The target is a bacterial response regulatory domain-containing protein.

Target sequence: MAKILVVEDNENNTTLVRDILTLHGHEIIEAKNGEEGVKMAREAKPDLILMDIQMPVMDGFTAAKALRADPATKDIKIVGVTSYAMKGDKEKVLAAGFDLYIAKPINTRELPAQIKELLAKK

Starting binder sequence: SALRRTIRLLKRLRRSLATFYAELKAQVKELKRKDRESGSKADKKDYRRQIRVTQEQMRILADYHADLGMEVAALEALL

The predicted pose of the binder on its target:
């Protein structure tokens, strides 16, 4: 059971992801953009951040770089959710500081197992 | 009481699935309108790609919603 920060600008998708992960025993905190996400990560120190890379205001790449630059948050696991599936996109995502990414569309049935597996990694 | 809590959470999740499904359905309708009205071959290709991806997500949400409905019914029979 973990504290998970979900950073997503779509309210209905956020609610869906929260309800899925709450059913599986996780505590969910929510941010609507990358700037808010960075602030909440510093304050709440979640075990994992699930972040939509393509957001207005501050995109997920900028947010991930900010988190890695801060000693208080640099070790938090960050999973990017992205429409990027082309060759080279994985390297770009990992270079920005993400530990892994999930390609859209998210398989809502597989999401809990994906989160559990990532939380088990050292 | 734990059984009743689980049923409540499953029902809440079913509502969230239905709400997001309805949003995606509206998005597909708008994308189809843009596809019909566009004169740009490149834009049409992109709209059609977005439609396919969105419809795939809608199928996943609908299947999950239905499966959870069966799960709720099975759990309610234990009350």
């Amino acid at each position: 059971m973990a504290k998970i920060l979900v950073v997503e600008d779509n309210e209905n998708n956020t609610t869906l992801v929260r309800d899925i992960l709450t059913l599986h025993g996780h505590e969910i905190i929510e941010a609507k953009n990358g700037e808010e996400g960075v602030k909440m990560a510093r304050e709440a120190k979640p075990d994992l951040i699930l972040m939509d890379i393509q957001m207005p205001v501050m995109d997920g790449f900028t947010a991930a770089k900010a988190l890695r630059a801060d000693p208080a948050t640099k070790d938090i696991k960050i999973v990017g959710v992205t429409s990027y599936a082309m060759k080279g996109d994985k390297e770009k995502v990992l270079a920005a500081g993400f530990d892994l990414y999930i390609a859209k569309p998210i398989n809502t049935r597989e999401l809990p197992a994906q989160i559990k597996e990532l939380l088990a990694k050292k | 009481s734990a059984l009743r809590r689980t049923i409540r959470l499953l029902k809440r999740l079913r509502r969230s699935l239905a709400t997001f499904y309805a949003e995606l359905k509206a998005q597909v309708k708008e994308l189809k309108r843009k596809d019909r009205e566009s004169g740009s071959k490149a834009d049409k290709k992109d709209y059609r790609r977005q439609i396919r991806v969105t419809q795939e997500q809608m199928r996943i949400l609908a299947d999950y919603h239905a499966d959870l409905g069966m799960e709720v019914a099975a759990l309610e029979a234990l009350l």

Every structure and binding effect described here was predicted by computation rather than measured.

## Trial 1: R12N, S16T and I60L

Three replacements were made together in the starting binder. On its first helix, R12 lay against target D19, while S16 touched target L16 and hydrogen-bonded to D19. On its second helix, I60 grazed target N107 and T108.

Predicted affinity decreased relative to the starting design, which was retained. The new asparagine hardly reached target D19, the threonine kept the serine's contacts and added target T15, and the leucine met target P105. Elsewhere, binder Y64 gained contact with target I20, and binder T19 lost target N12. No single replacement could be blamed.

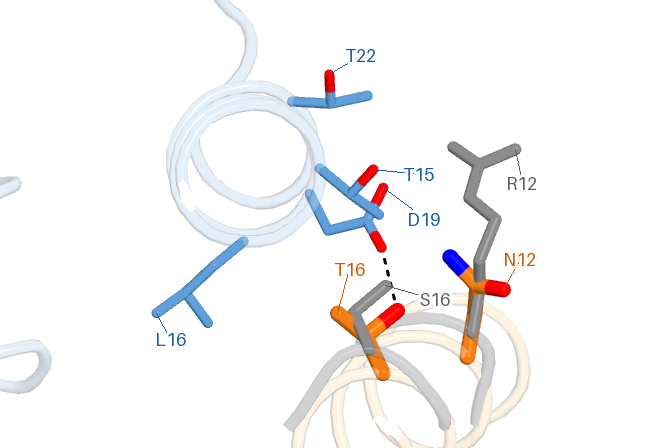
S16T and R12N near target T15, L16, D19 and T22, with old side chains in gray, new ones in orange and target residues in blue. Here and below, any dashes link polar atoms that lie close in one sampled model; the text follows the consensus of the predictions, so the two can differ.

## Trial 2: S16N

Binder S16, which touched target L16 and hydrogen-bonded to D19, was next changed on its own, to asparagine. When S16N was evaluated for its effect on binding, the prediction was strongly unfavorable, and serine stayed.

Asparagine preserved the hydrogen bond but leaned on target T15 instead of L16. Binder R12 and L13 lost target D19, and binder T19 lost target N12, although binder E56 and Y64 gained target P105 and I20, respectively. The larger side chain probably kept the first helix from seating closely.

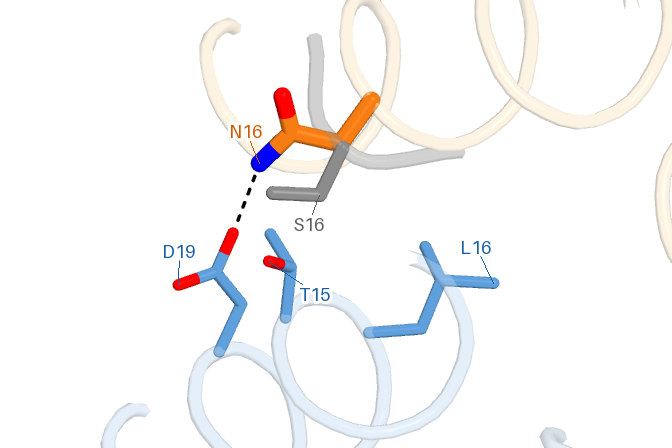
S16N beside target T15, L16 and D19.

## Trial 3: R12F

Phenylalanine replaced binder R12, which rested against target D19. Given R12F, the binder was expected to bind worse, so the replacement was dropped.

The ring only brushed target D19, and new contacts from binder E56 and I60 to target P105 did not compensate. A positive side chain plausibly suited the acidic D19 better, which would also fit the result with R12N in trial 1.

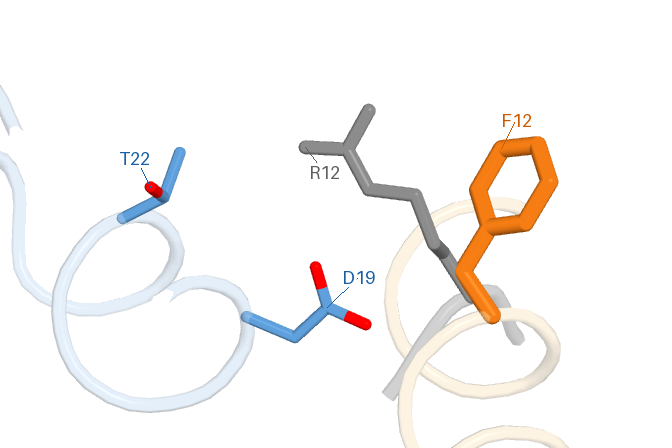
R12F beside target D19 and T22.

## Trial 4: D63A

Binder D63, on the second helix and only just within reach of target R109, was shortened to alanine. The variant's predicted affinity roughly matched that of the best design so far, and D63 was kept.

Alanine made similarly faint contact with target R109. Despite their opposite charges, the aspartate and arginine had apparently gained little from each other.

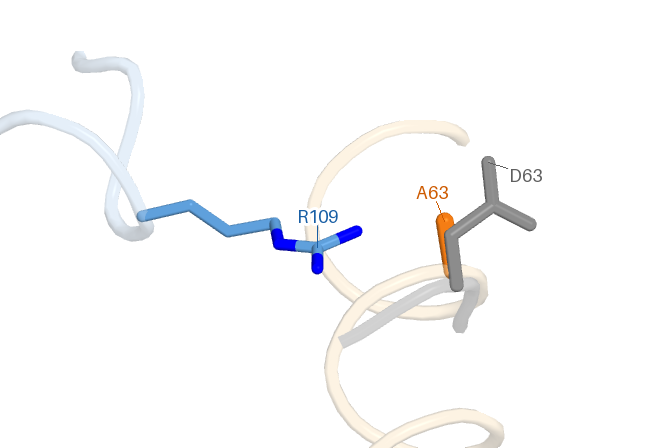
D63A beside target R109.

## Trial 5: T19N

Binder T19, which sat against target N12, became asparagine. The computed effect of T19N on binding was neutral, and it was not carried forward.

The new side chain scarcely reached target N12, suggesting that close contact from this position contributed little.

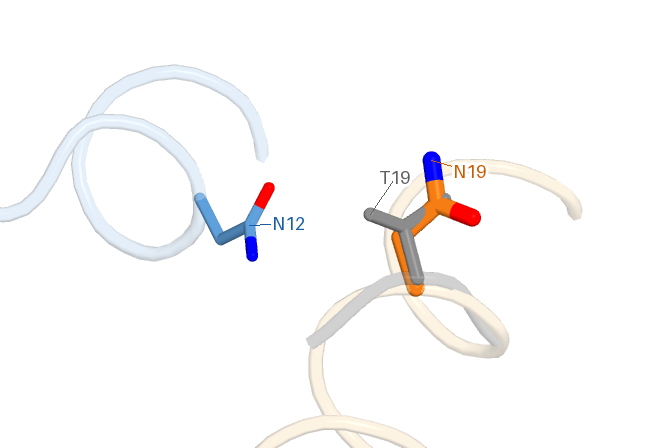
T19N beside target N12.

## Trial 6: F20V

Valine replaced binder F20, whose ring extended from the first helix to target N13 and L16. With F20V, the binder was predicted to bind far better, and this variant became the best design so far.

Valine kept the contact with target L16 and touched N12 instead of N13. A compact hydrophobic group probably complemented the target's leucine without crowding the neighboring polar asparagines, as the ring may have done.

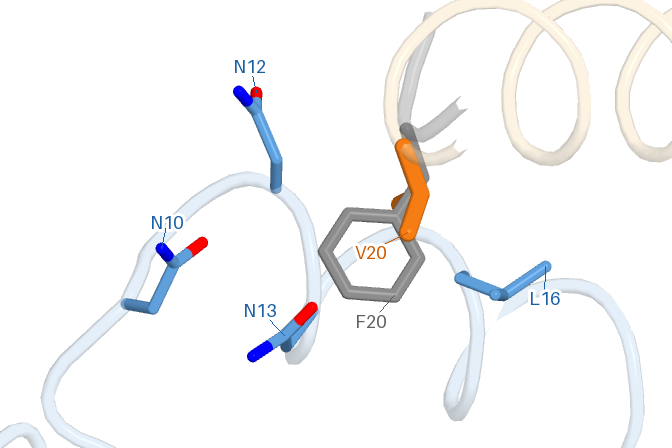
F20V among target N10, N12, N13 and L16.

## Trial 7: L61A

In the F20V design, binder L61 made only glancing contact with target L16 and T108. Replacing it with alanine left predicted affinity about level with the best design so far, and the variant was set aside.

Alanine grazed target T108, while binder L17, L24 and Q57 gained contacts with target T108, P105 and N107, respectively. These neighbors may have made up for whatever the leucine had supplied.

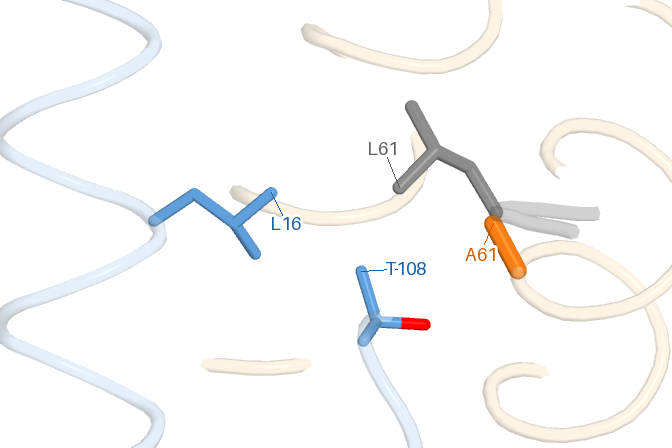
L61A near target L16 and T108.

## Trial 8: S16F, E23H and Y64I

These replacements spanned both binder helices. Beforehand, S16 touched target T15 and L16 and hydrogen-bonded to D19, E23 hydrogen-bonded to target N10, and Y64 lay against target T108 and R109. The combination was evaluated as strongly unfavorable for predicted binding and was discarded.

The binder could not be placed reliably on the target, so its new contacts were unknown. A bulky ring at position 16 was a reasonable suspect, given S16N, but the other replacements could also have contributed.

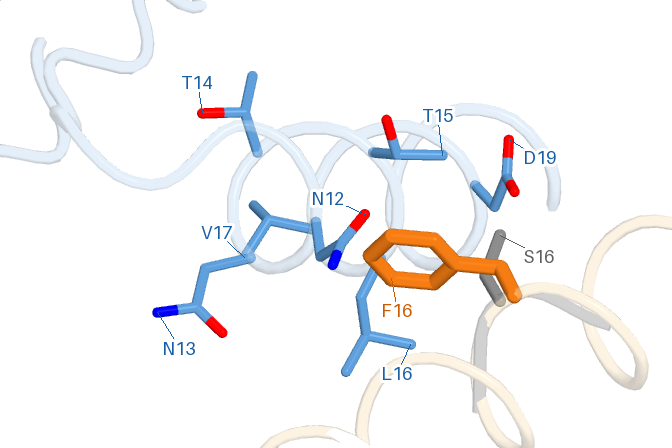
S16F laid onto the earlier design's pose, among target residues including N12, T15, L16 and D19.

## Trial 9: L10W, V20Q and D67Q

Before these replacements, binder L10 contacted target L23, binder V20 contacted target N12 and L16, and binder D67 formed a salt bridge with target R109. Given all three changes, the binder was expected to bind far worse, and none was kept.

No dependable bound structure emerged. Added bulk at position 10, a longer polar group at 20 and the loss of charge at 67 were all possible causes that this trial could not separate.

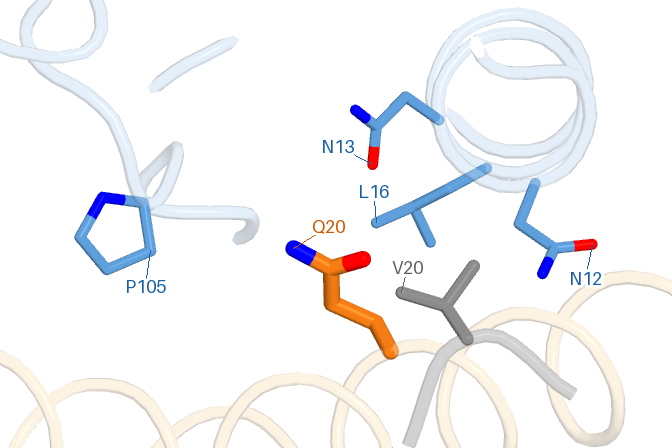
V20Q near target N12, N13, L16 and P105.

## Trial 10: S16Q, D63E and D67Q

In the best design so far, binder S16 touched target T15 and L16 and hydrogen-bonded to D19. Binder D63 made a backbone hydrogen bond to target R109, and D67 made the salt bridge to it. With the three replacements, predicted affinity fell sharply, and the variant was rejected.

Binder Q16 still touched target T15 and L16 but hydrogen-bonded to the backbone of target N12 instead of to D19. The salt bridge passed to binder E63, while Q67 hardly reached target R109. Since a charge pair survived, enlarging position 16 seemed the likelier cause, although it was not isolated.

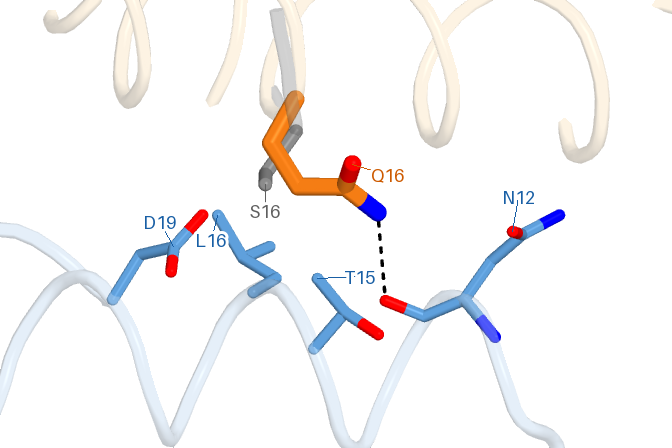
S16Q among target N12, T15, L16 and D19.

## Trial 11: L13F

Binder L13, on the first helix against target D19 and I20, was replaced by phenylalanine. The computed effect on binding was strongly unfavorable, so leucine remained.

The ring retained those partners and added target L16, while binder S16 lost contact with target T15. Phenylalanine may have been too bulky to let the helix settle, even though it reached more of the target itself.

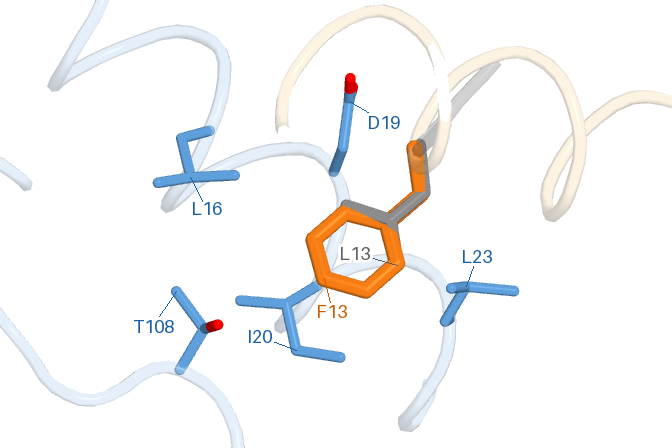
L13F among target L16, D19, I20, L23 and T108.

## Trial 12: L10K

Lysine replaced binder L10, which rested on target L23. With L10K, the binder was predicted to bind better, and the replacement joined F20V in the best design so far.

Lysine also rested on target L23, so the contacts did not explain the gain. Its hydrocarbon stem may have stood in for leucine while its charged tip faced water.

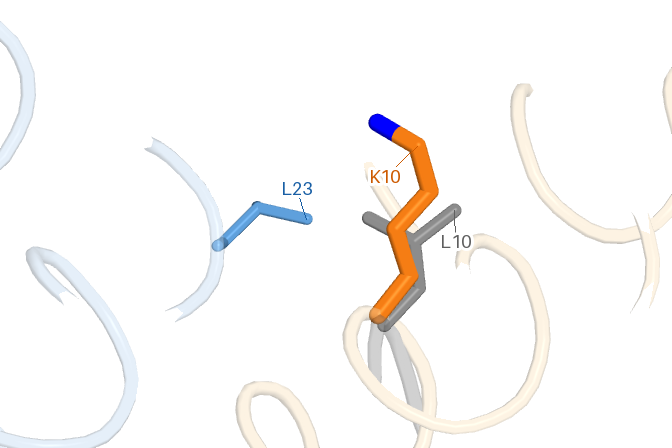
L10K beside target L23.

## Trial 13: V53M

Binder V53, on the second helix against target P105, became methionine. Predicted affinity was about the same as for the best design so far, and valine was retained.

Methionine touched the same proline, and its extra length apparently offered no advantage at this target loop.

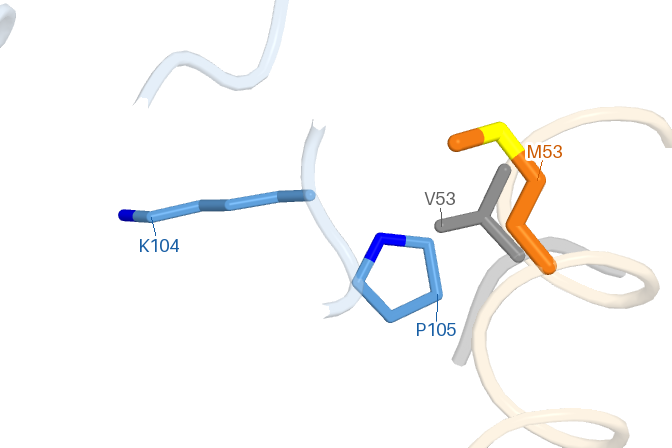
V53M near target K104 and P105.

## Trial 14: R5S, L9I and Y64K

Of the binder residues replaced, R5 skimmed target T22, L9 lay against target T22 and L23, and Y64 contacted target T108 and R109. Evaluation of the three replacements gave a strongly unfavorable binding prediction, and they were dropped.

The modelled complex was too uncertain to show new contacts. Lysine at position 64 might have been repelled by target R109, or the β-branched isoleucine might have fitted poorly at position 9, but neither was tested alone.

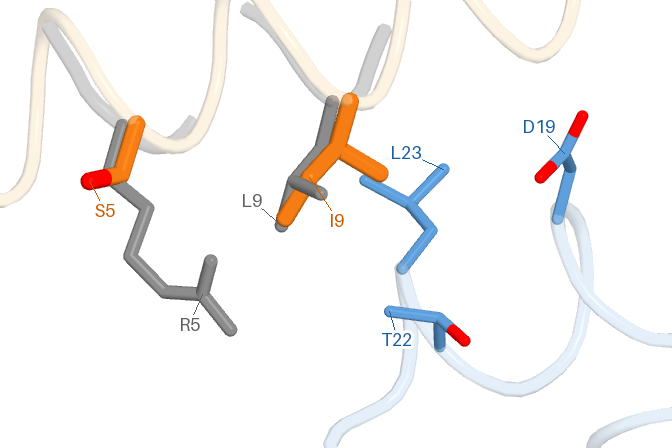
L9I and R5S near target D19, T22 and L23.

## Trial 15: V53E

Binder V53, still against target P105, was changed to glutamate. Given V53E, the binder was expected to bind about as well as before, and valine again stayed.

Glutamate made only marginal contact with target P105. Together with V53M, this suggested that little depended on position 53.

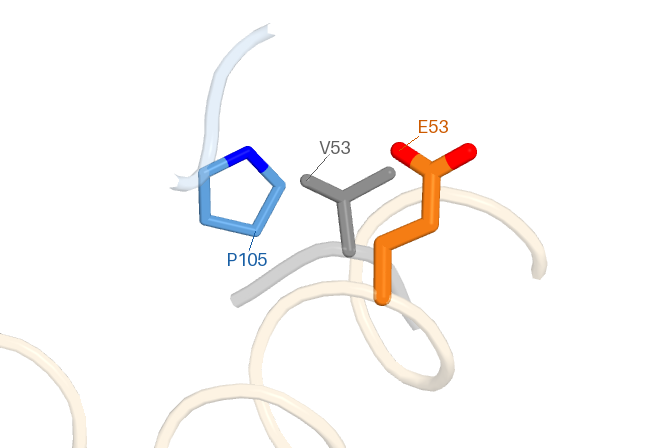
V53E beside target P105.

## Trial 16: L13R

Arginine replaced binder L13, the neighbor of target D19 and I20. Predicted affinity dropped far below that of the best design so far, and L13R was discarded.

No trustworthy binding arrangement was found. Although arginine could in principle pair with target D19, its long, charged side chain was probably a poor substitute for leucine against the hydrophobic I20.

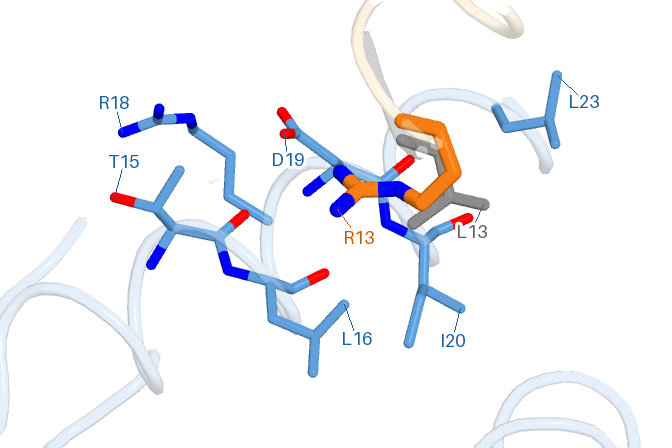
L13R laid onto the earlier design's pose, among target residues including L16, D19, I20 and L23.

## Trial 17: T6S, E23D and L61A

Three binder side chains were shortened. T6 had grazed target L23, E23 had hydrogen-bonded to target N10, and L61 had rested on target T108. The computed effect on binding was favorable, and all three replacements were carried forward.

Binder S6 had no lasting target contact, D23 hydrogen-bonded to target N12, and A61 only brushed target T108. Binder L17, T54 and Q57 gained contacts with target T108, P105 and N107, respectively. L61A alone had produced a similar rearrangement without benefit in trial 7, so the gain may have involved the new hydrogen bond, T6S or the combination.

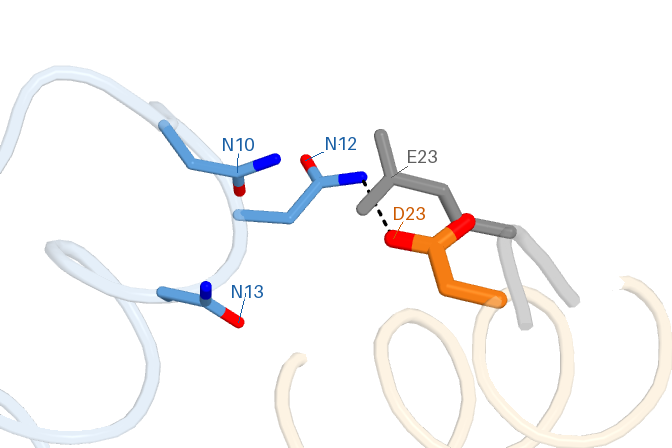
E23D near target N10, N12 and N13.

## Trial 18: L13N

In the updated design, binder L13 still contacted target D19 and I20, and it was replaced by asparagine. With L13N, the binder was predicted to bind far worse, so leucine was kept.

The variant had no reliable placement on the target. Because asparagine is close to leucine in size but polar, the result pointed to a need for hydrophobic character here, just as L13F had pointed to limits on size or shape.

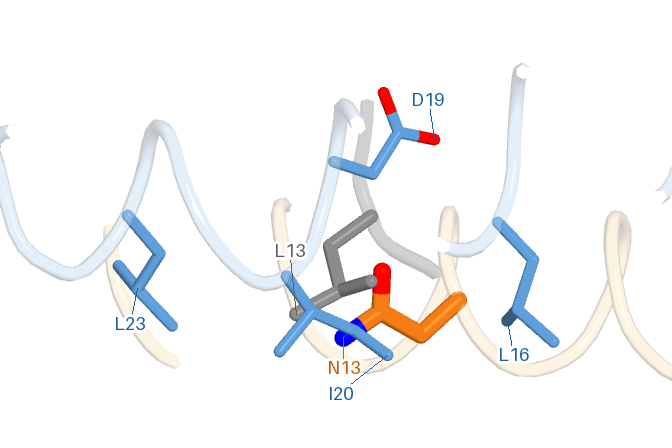
L13N among target L16, D19, I20 and L23.

## The resulting design

The best design overall carried T6S, L10K, F20V, E23D and L61A. It was predicted to bind far better than the starting design, and its interface was modelled with confidence.

Final binder sequence: SALRRSIRLKKRLRRSLATVYADLKAQVKELKRKDRESGSKADKKDYRRQIRVTQEQMRIAADYHADLGMEVAALEALL

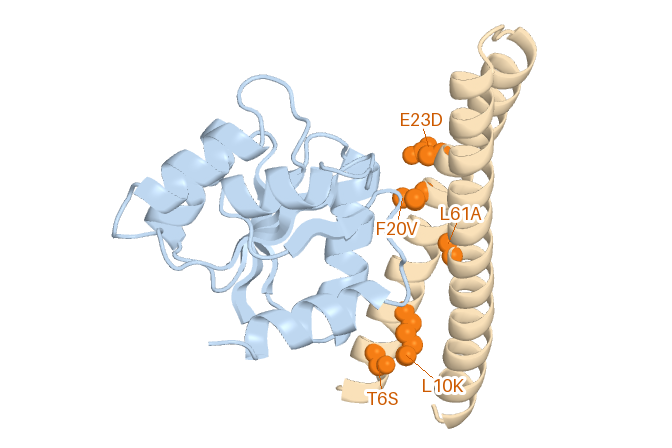
The whole final complex, with the target in pale blue, the binder in pale orange and the side chains that differ from the start as orange spheres.

## What the target wants from a binder

The predictions favored a close fit between the binder's first helix and the target helix running from N12 to L23. Binder positions 13, 16 and 20 mattered most clearly. Position 13 favored leucine against target D19 and I20, position 16 a small serine hydrogen-bonded to target D19, and position 20 a compact valine against target N12 and L16. Nearby, arginine was preferred at binder position 12, and lysine over leucine at position 10. Binder L9 against target T22 and L23, and binder D23 hydrogen-bonded to target N12, also belonged to the final interface, though neither was tested alone.

The binder's second helix covered the target loop from P105 to R109 through T54, Q57, I60, the aromatic Y64 and the acidic D67, which paired with target R109. The predictions supported keeping Y64 and D67, but only through trials with several replacements. Binder positions 19, 53, 61 and 63 tolerated the single replacements tried.

The changes to avoid, according to the predictions, were aromatic, charged or polar residues at binder position 13, side chains larger than serine at 16, and phenylalanine at 12 or 20.